# Side-chain recognition between a minibinder and Mu-like prophage protein gp36

The target is Mu-like prophage protein gp36 from Thermodesulfobacteriota: MAYCTIDDIRNQLDESKLIQLTDDEGTGTVNAARVERAIEDAGEEIDTHVGARYAVPLDPVPPMLRKAAVDIAVYNLYGRRENVPEMRVERYRNALRFLEQVSGGRLSLGRRDPEGNPPESDAPCMSGENPRRAFTRNTLTGF

The starting design is a helical minibinder of 81 residues: PSEREITAEAMEFVGALQPFSEEERIEKFKEFAKEMKERYGNKHVRIAFKSMLEVLEYFPGAEELVKLIEEQLKELEEEDQ

Modelled complex:
């Protein structure tokens, strides 16, 4: 699944760099199929991480995933041809750490686990009435 | 406290910021930072702030918060001469 577009990649990399990273045949142009492949591979990696908590593919694309997809896809494009620049390695590592926080439940993409539970985030909070460890089934039984 | 525990505390805070406006996030961060500096040493506070920055770059509309955290981190690094 694609969580970003080729235009998102173009916002990160100059046309000349994209040609350098994708034009194995020497045509002098960007090989769009290779860019799209890097985007698809990034989406598969994202799905592997977030699929534990969300029904993948996610649609509409959460804004947080778009940047992660760009960072991963750019990393993949560099890895095809060159040593990956340190800044791109770091962005890739940060994207993976971000995805780990999502898969572990510390960060939300703005939806809840599709097999799990309704979101609790809109419950009136104060928690005044038994705020501790209100276990899953309990809280709203009798308004 | 271990570096893993500090990172976990920072990530729980970042997760709790999600529903708030940027202005509210900034106010909450200032309080969090004050408490962290009171509770932990310079090295641990820097680890927490670095871990927050790594995730916040994925948050839309967090540019002012990121700048504030970067400024705080730079100040801590200078103090750790």
């Amino acid at each position: 699944m694609a969580y970003c577009t080729i235009d998102d990649i173009r916002n990160q990399l100059d046309e000349s760099k994209l040609i350098q990273l994708t034009d194995d045949e020497g045509t002098g142009t960007v090989n769009a199929a290779r860019v799209e492949r890097a985007i698809e591979d990034a989406g598969e990696e994202i799905d592997t991480h977030v699929g534990a908590r969300y029904a993948v593919p996610l649609d509409p694309v959460p804004p947080m995933l778009r940047k992660a997809a760009v960072d991963i896809a750019v990393y993949n494009l560099y890895g095809r041809r060159e040593n990956v620049p340190e800044m791109r390695v770091e962005r890739y590592r940060n994207a993976l750490r971000f995805l780990e926080q999502v898969s572990g439940g510390r960060l939300s993409l703005g939806r809840r686990d599709p097999e799990g539970n309704p979101p609790e985030s809109d419950a009136p909070c104060m928690s005044g009435e038994n705020p501790r460890r209100a276990f899953t089934r309990n809280t709203l039984t009798g308004f | 406290p271990s570096e893993r525990e500090i990172t976990a505390e920072a990530m729980e805070f970042v997760g709790a910021l999600q529903p708030f406006s940027e202005e509210e996030r900034i106010e909450k961060f200032k309080e969090f930072a004050k408490e962290m500096k009171e509770r932990y040493g310079n090295k641990h506070v820097r680890i927490a702030f670095k871990s927050m920055l790594e995730v916040l770059e994925y948050f839309p509309g967090a540019e002012e918060l990121v700048k504030l955290i970067e400024e705080q981190l730079k100040e801590l690094e200078e103090e750790d001469q």

The site combines a helical surface of the target with a loop carrying Arg106, Leu107 and Ser108. Binder Tyr58 lies among target Lys67, Ala68, Asn94, Ala95 and Phe98, and hydrogen-bonds to Asp71 and to the backbone of Arg91 and Ala95. Beside it, binder Phe59 rests against target Met64 and Leu107, while binder Glu54 and Glu57 form salt bridges with target Arg97 and Lys67, respectively. From the binder's first helix, Met11 meets target Gln101, Glu12 pairs with target Arg106, and Gln18 lies along target Leu107 and Ser108.

All structures and binding effects here are computed, not measured, and may be mistaken. Each variant makes replacements in the working design, the best binder so far, and is compared with it.

## Variant 1: positions 14 and 57

Val14 to Thr and Glu57 to Arg leave predicted binding essentially unchanged, and neither is kept. Arg57 gives up the glutamate's salt bridge to target Lys67 and hydrogen bond to target Asn94, making a backbone hydrogen bond with Lys67 instead. Thr14 loses a faint contact with target Leu107, and the binder's salt bridge to target Arg106 also disappears. That even a charge reversal is tolerated suggests the acid at 57 is dispensable.

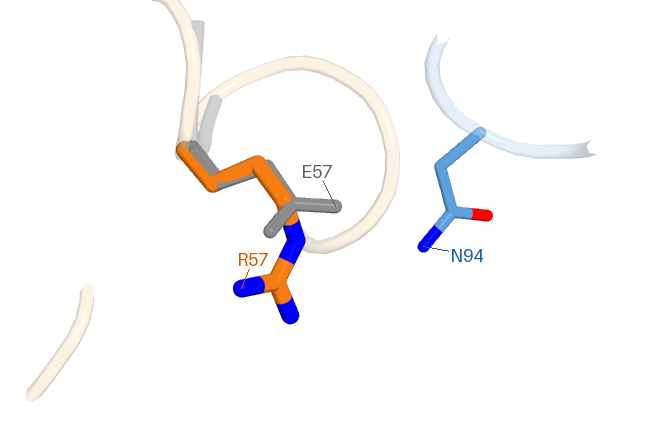
Glu57 to Arg near target Asn94, with the old side chain gray, the new one orange and target residues blue. Each close-up shows one of several predicted models, with close polar atoms joined by dashes; the discussion ignores those that don't recur across predictions.

## Variant 2: positions 54 and 58

With Glu54 to Leu and Tyr58 to His, predicted binding is about the same, and the starting design stays. The result is doubtful because the variant cannot be placed reliably on the target. Leucine cannot form the salt bridge to target Arg97, and histidine lacks tyrosine's reach, but no dependable contacts show how these losses might be offset.

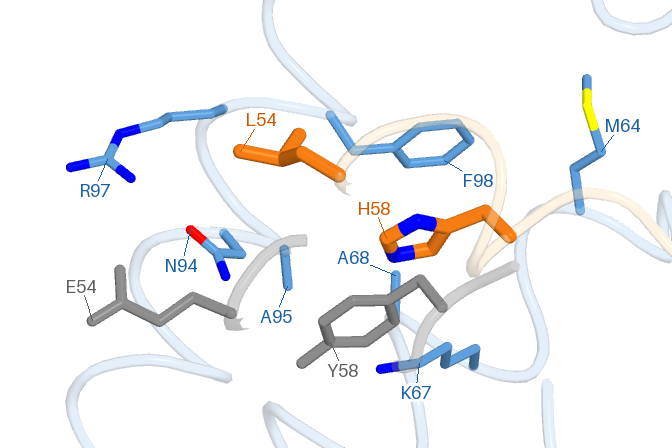
Tyr58 to His and Glu54 to Leu, with target Lys67, Asn94, Arg97 and Phe98 among the residues shown.

## Variant 3: positions 8 and 59

Ala8 to Gln with Phe59 to Arg reduces predicted binding, and the pair is dropped. Ala8 only grazes target Arg106, whereas Phe59 covers the nonpolar side chains of target Met64 and Leu107. No reliable arrangement emerges for the variant. A charge on that greasy patch is the likelier cause, though the replacements are not tested separately.

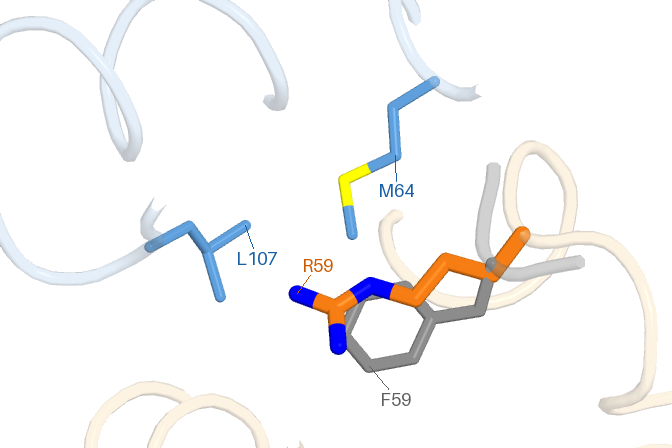
Phe59 to Arg beside target Met64 and Leu107.

## Variant 4: positions 57 and 58

Replacing Glu57 with Tyr and Tyr58 with Arg lowers predicted binding, so the working design stands. The variant's placement is uncertain. Tyr58 offers both a ring to lie against target Ala68 and Phe98 and a hydroxyl for hydrogen bonding. A flexible, charged arginine is probably a poor substitute, although the new bulk at 57 may contribute.

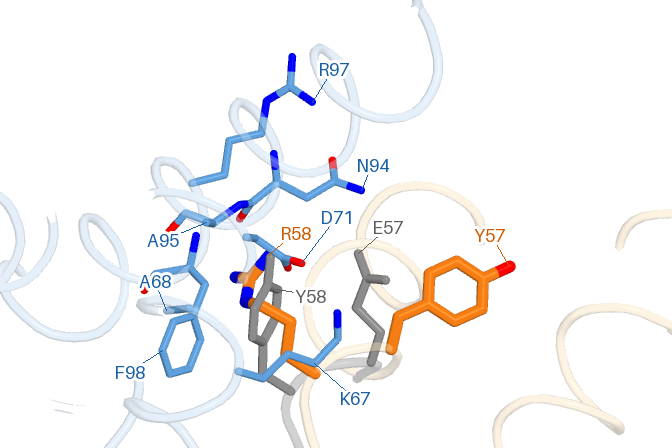
Tyr58 to Arg and Glu57 to Tyr among target residues including Lys67, Asp71, Asn94 and Phe98.

## Variant 5: positions 12 and 57

Glu12 to Asp together with Glu57 to Gln improves predicted binding, and this becomes the working design. Asp12 preserves the salt bridge to target Arg106 with a shorter, less flexible side chain. Gln57 loses the bridge to target Lys67 and only brushes Lys67, Asp71 and Asn94. Removing a negative charge near target Asp71 may help, as may the tighter tether at 12, but neither can take the credit alone.

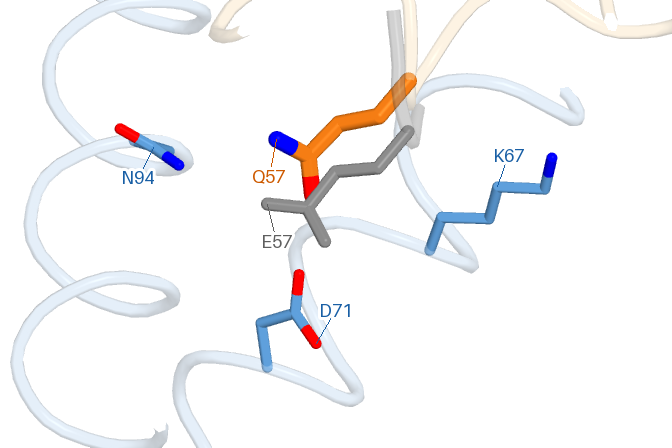
Glu57 to Gln beside target Lys67, Asp71 and Asn94.

## Variant 6: positions 14 and 32

After Val14 to Thr and Phe32 to Ile, predicted binding is reduced, and both are discarded. Val14 makes only glancing contact with target Leu107, Phe32 has no lasting partner on the target, and the variant cannot be positioned with confidence. Since Thr14 is tolerated in variant 1, suspicion falls on Ile32, which might disturb the binder's own packing.

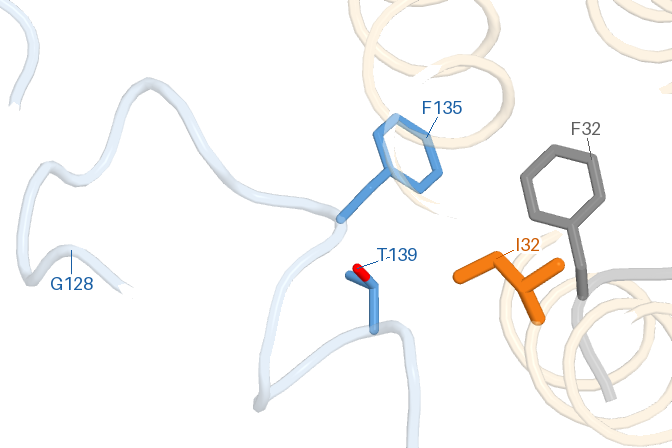
Phe32 to Ile, with target Gly128, Phe135 and Thr139.

## Variant 7: position 7

Thr7 to Asp leaves predicted binding about where it was and is not adopted. Threonine makes no persistent contact, while aspartate forms a salt bridge with target Arg97. The binder also moves, bringing its Pro60 against target Met64. The new ion pair may gain little because both charges are already well served by water.

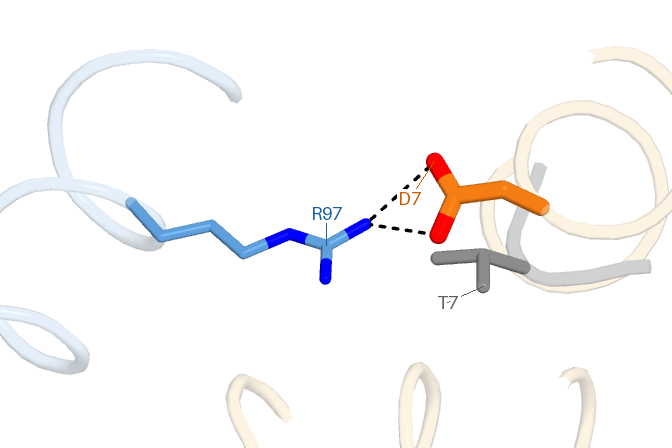
Thr7 to Asp near target Arg97.

## Variant 8: position 54

Glu54 to Ala improves predicted binding and is carried forward. Glutamate lies against target Asn94 and Arg97 and forms a salt bridge with the latter; alanine keeps only the Asn94 contact. As the binder resettles, its Tyr58 comes to rest against target Asp71, while its Gln18 eases away from target Ser108. A small, helix-favoring residue may allow a better seat for the tyrosine, worth more than the lost ion pair.

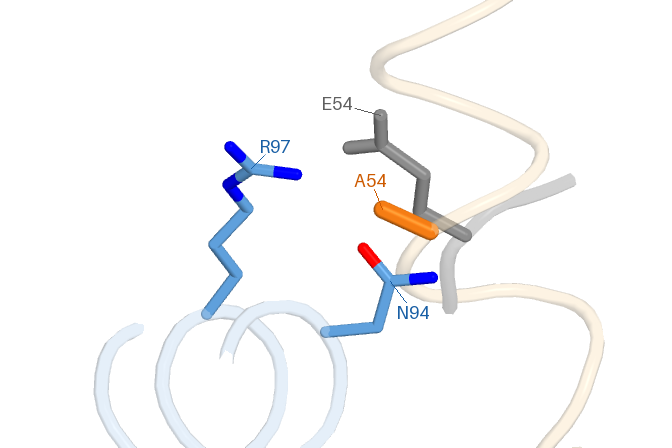
Glu54 to Ala beside target Asn94 and Arg97.

## Variant 9: positions 7 and 11

Combining Thr7 to Asp with Met11 to Tyr gives improved predicted binding, and both enter the working design. Met11 touches target Gln101 and Arg106, whereas Tyr11 lies against Gln101 alone. The binder adjusts, and its Gln18 regains close contact with target Ser108. Asp7 has no stable partner here and makes no difference alone in variant 7, so the broad tyrosine ring is the more plausible source of the gain.

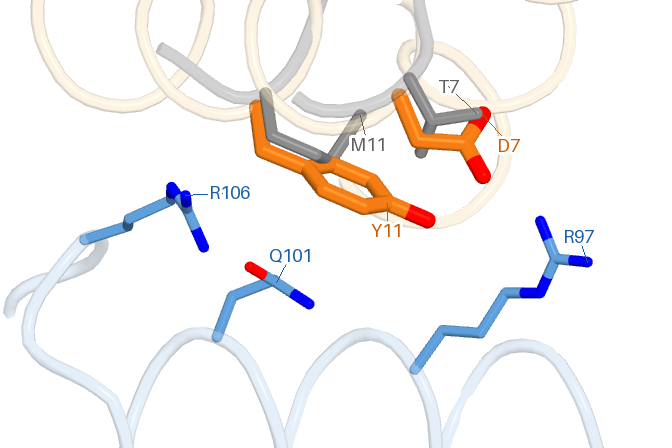
Met11 to Tyr and Thr7 to Asp, with target Arg97, Gln101 and Arg106.

## Variant 10: positions 18 and 59

Gln18 to Leu and Phe59 to Ala greatly reduce predicted binding and are rejected. The variant has no trustworthy placement. Leucine cannot make the glutamine's side-chain hydrogen bond to the backbone of target Ser108, and alanine is too small to span target Met64 and Leu107. Both original residues touch Leu107, so the pair probably undermines the hold on this loop from two sides.

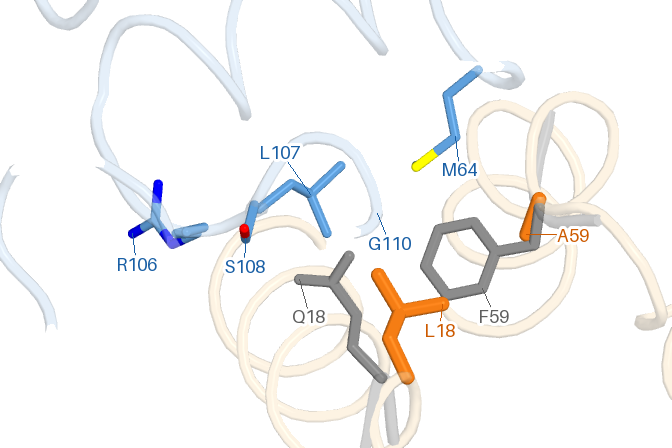
Gln18 to Leu and Phe59 to Ala, with target residues including Met64, Leu107 and Ser108.

## Variant 11: positions 12 and 59

With Asp12 to Glu and Phe59 to Tyr, predicted binding is reduced, and neither is retained. The binder shifts, and Glu12 only skims target Arg106, without the salt bridge. Tyr59 still meets target Met64 and Leu107 but brings a hydroxyl to a nonpolar surface. Either could be responsible, although glutamate does form the bridge in the starting design.

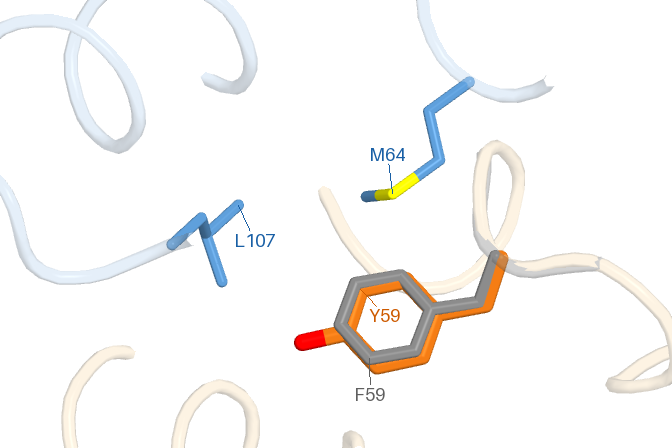
Phe59 to Tyr against target Met64 and Leu107.

## Variant 12: positions 18 and 51

Gln18 to Leu, now paired with Ser51 to Val, sharply reduces predicted binding; the working design stays. Ser51 has no regular contact with the target, and the variant yields no dependable arrangement. Leu18 is common to this large loss and that of variant 10, which points to the hydrogen bond with the backbone of target Ser108, though Leu18 is never tested alone.

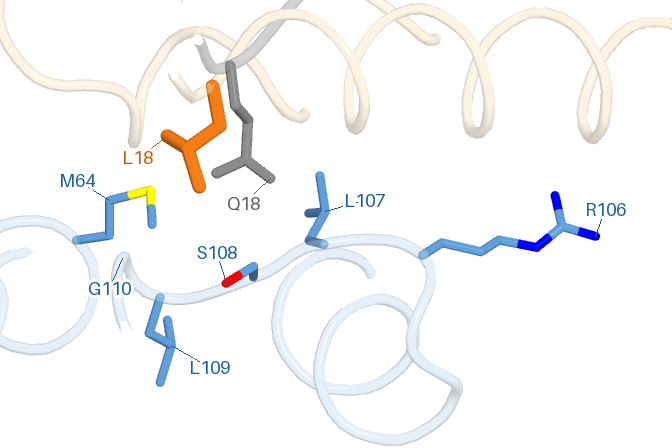
Gln18 to Leu beside the target loop from Arg106 to Gly110, with target Met64 also shown.

## Variant 13: positions 66 and 74

Val66 to Ile plus Lys74 to Ala improves predicted binding, and both are kept. These positions lie in the binder's fourth helix and make no sustained contact with the target before or after, so contacts do not explain the gain. The binder's placement does change, perhaps through altered internal packing or a steadier helix.

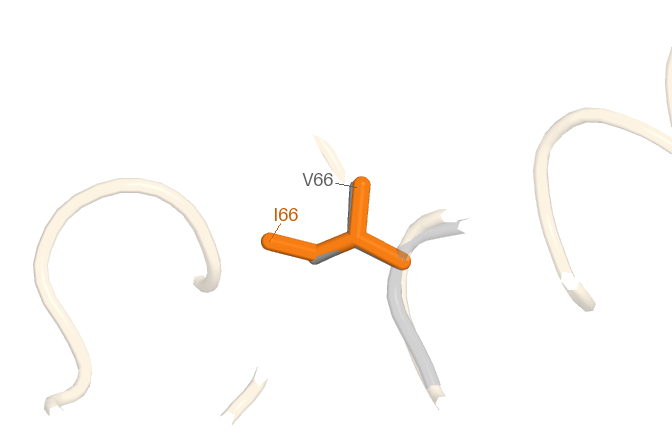
Val66 to Ile, with no target residue near enough to be drawn.

## Variant 14: position 59

Phe59 to Leu leaves predicted binding effectively unchanged, so phenylalanine stays. Leucine keeps the contact with target Met64 but loses target Leu107. In the adjusted complex, binder Val55 meets target Arg97 and binder Pro60 meets Met64, which may compensate. The position appears to need nonpolar bulk more than an aromatic ring.

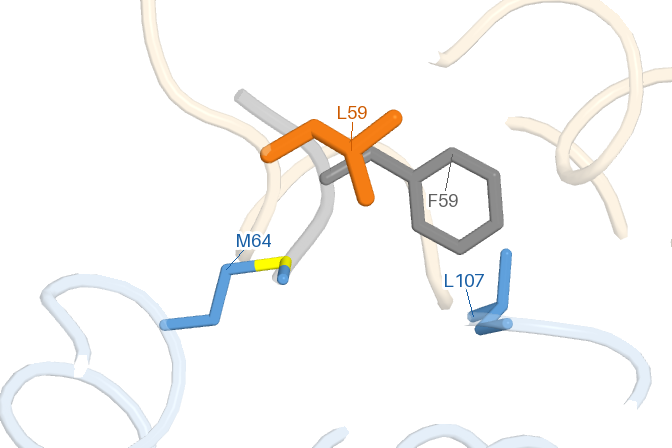
Phe59 to Leu near target Met64 and Leu107.

## Variant 15: positions 11 and 60

Tyr11 to Val with Pro60 to Ala brings a large reduction in predicted binding and is set aside. Val11 touches target Gln101 and Arg106, while Ala60 loses the proline's light contact with target Met64. The binder moves toward the target loop, its Ala8 making a backbone hydrogen bond with Arg106 and its Val55 reaching Leu107. However, binder Ala54, Val55 and Tyr58 lose their packing against target Asn94, Phe98 and Asp71, respectively. A smaller residue at 11 or a looser loop at 60 could each unseat this central region.

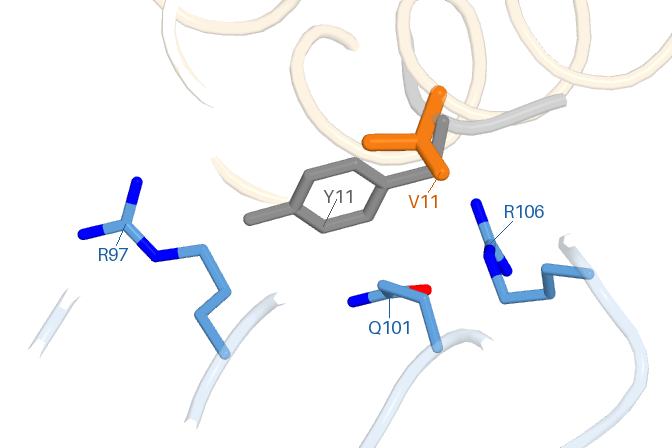
Tyr11 to Val, with target Arg97, Gln101 and Arg106.

## Variant 16: positions 21 and 59

When Ser21 to Pro accompanies Phe59 to Leu, predicted binding is about unchanged, and neither is taken up. Loop position 21 stays clear of the target. Leu59 again touches only target Met64, but binder Val14 and Val55 close in on target Leu107, and Val55 also meets target Arg97. Neighboring nonpolar residues seem able to cover what leucine leaves open.

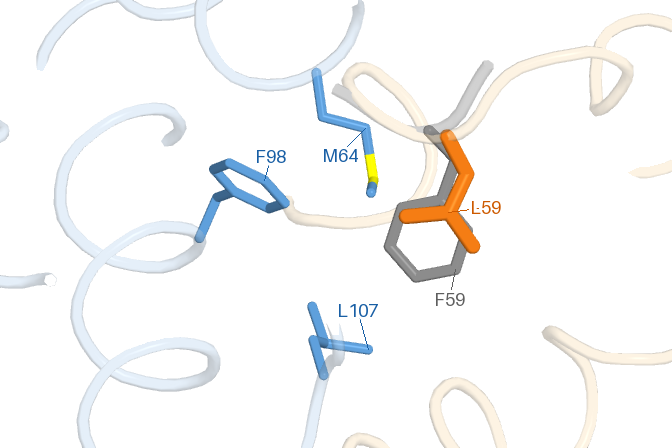
Phe59 to Leu, with target Met64, Phe98 and Leu107.

## Variant 17: position 11

Tyr11 to His greatly reduces predicted binding, and tyrosine is retained. Histidine still lies against target Gln101, but the binder shifts and its Tyr58 no longer rests against target Asp71, as also happens in variant 15. This single replacement shows how sensitive position 11 is. Merely touching Gln101 is evidently insufficient; the larger ring may set the angle at which the binder sits.

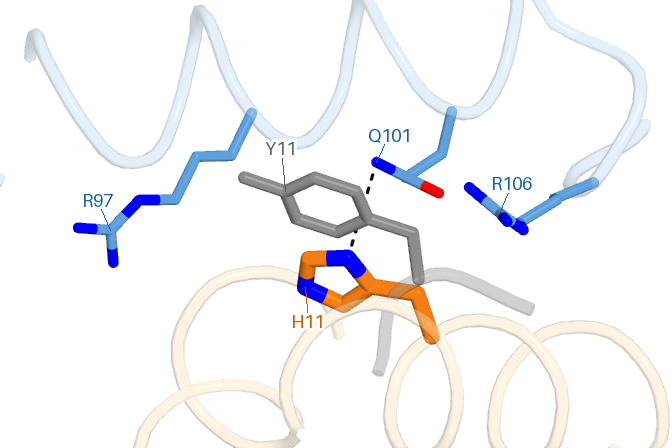
Tyr11 to His among target Arg97, Gln101 and Arg106.

## Variant 18: positions 8 and 46

Ala8 to Asp and Arg46 to Met produce no clear change in predicted binding and are not carried forward. With some movement of the binder, Asp8 turns a marginal contact with target Arg106 into close packing and a salt bridge. Position 46 remains out of contact. Because binder Asp12 already pairs with this arginine, a second acid may be redundant.

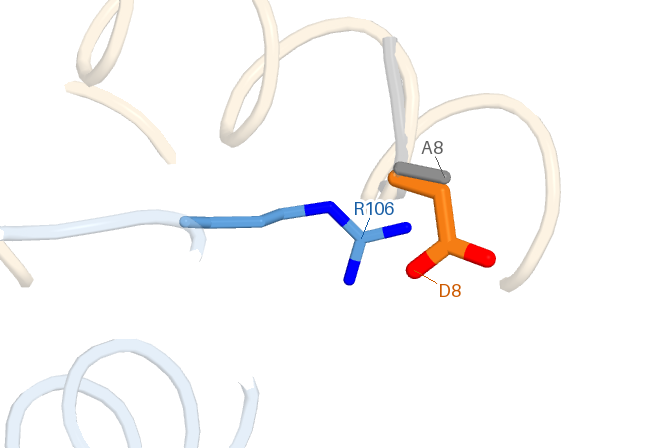
Ala8 to Asp beside target Arg106.

## Variant 19: positions 9 and 59

Glu9 to Asp with Phe59 to Tyr reduces predicted binding, leaving the working design in place. Neither acid at 9 engages the target. Tyr59 keeps the contacts with target Met64 and Leu107, and a shift brings binder Val55 against Leu107 too. Both variants containing Tyr59 lose ground, suggesting that its hydroxyl is unwelcome on this patch.

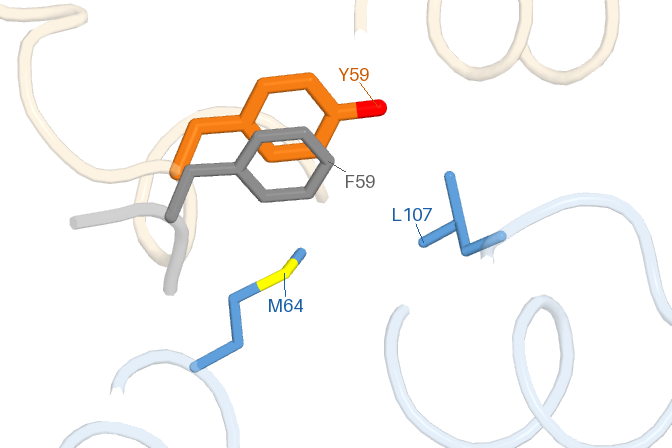
Phe59 to Tyr beside target Met64 and Leu107.

## The final design

The best design overall is variant 13: PSEREIDAEAYDFVGALQPFSEEERIEKFKEFAKEMKERYGNKHVRIAFKSMLAVLQYFPGAEELIKLIEEQLAELEEEDQ

It carries Thr7 to Asp, Met11 to Tyr, Glu12 to Asp, Glu54 to Ala, Glu57 to Gln, Val66 to Ile and Lys74 to Ala. Predicted binding is greatly improved over the start, and the interface is modelled with confidence. In it, binder Gln57 makes a backbone hydrogen bond with target Lys67, and binder Lys28 lies against target Phe135.

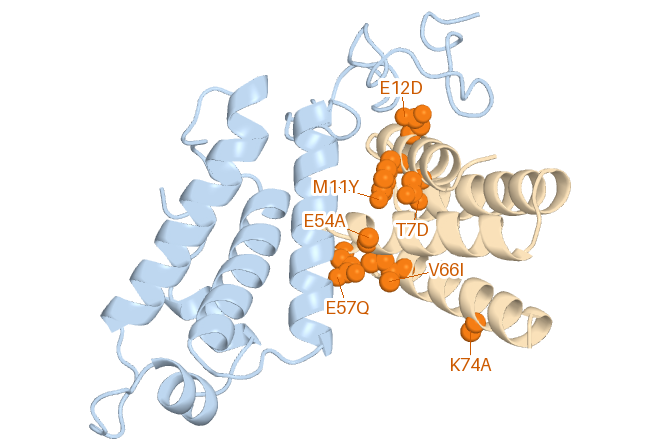
The whole final complex, with the target pale blue, the binder pale orange and side chains that differ from the start as orange spheres.

## What the target wants from a binder

On the target's helical surface, the predictions favor keeping binder Tyr58, with its ring near target Ala68 and Phe98 and its hydrogen bonds to Asp71 and the backbone of Arg91 and Ala95. Its replacements come only in pairs and give uncertain structures, so the case rests mainly on its contacts. Around it, the binder does well with small Ala54 against target Asn94, nonpolar Val55 against target Phe98, and neutral Gln57.

Binder position 59 calls for a sizeable hydrophobic side chain over target Met64 and Leu107. Phenylalanine and leucine serve about equally, while variants with arginine, alanine or tyrosine all fare worse.

On the binder's first helix, the predictions favor a large aromatic ring at 11 against target Gln101, aspartate at 12 for target Arg106, and glutamine at 18 to hydrogen-bond with the backbone of target Ser108. Histidine or valine at 11 and leucine at 18 are best avoided.

Extra salt bridges to target Arg97 or Arg106 bring no predicted gain, and the starting bridges to Arg97 and Lys67 can be given up. The predictions instead favor a well-seated set of aromatic and nonpolar side chains, held by a few well-placed polar contacts.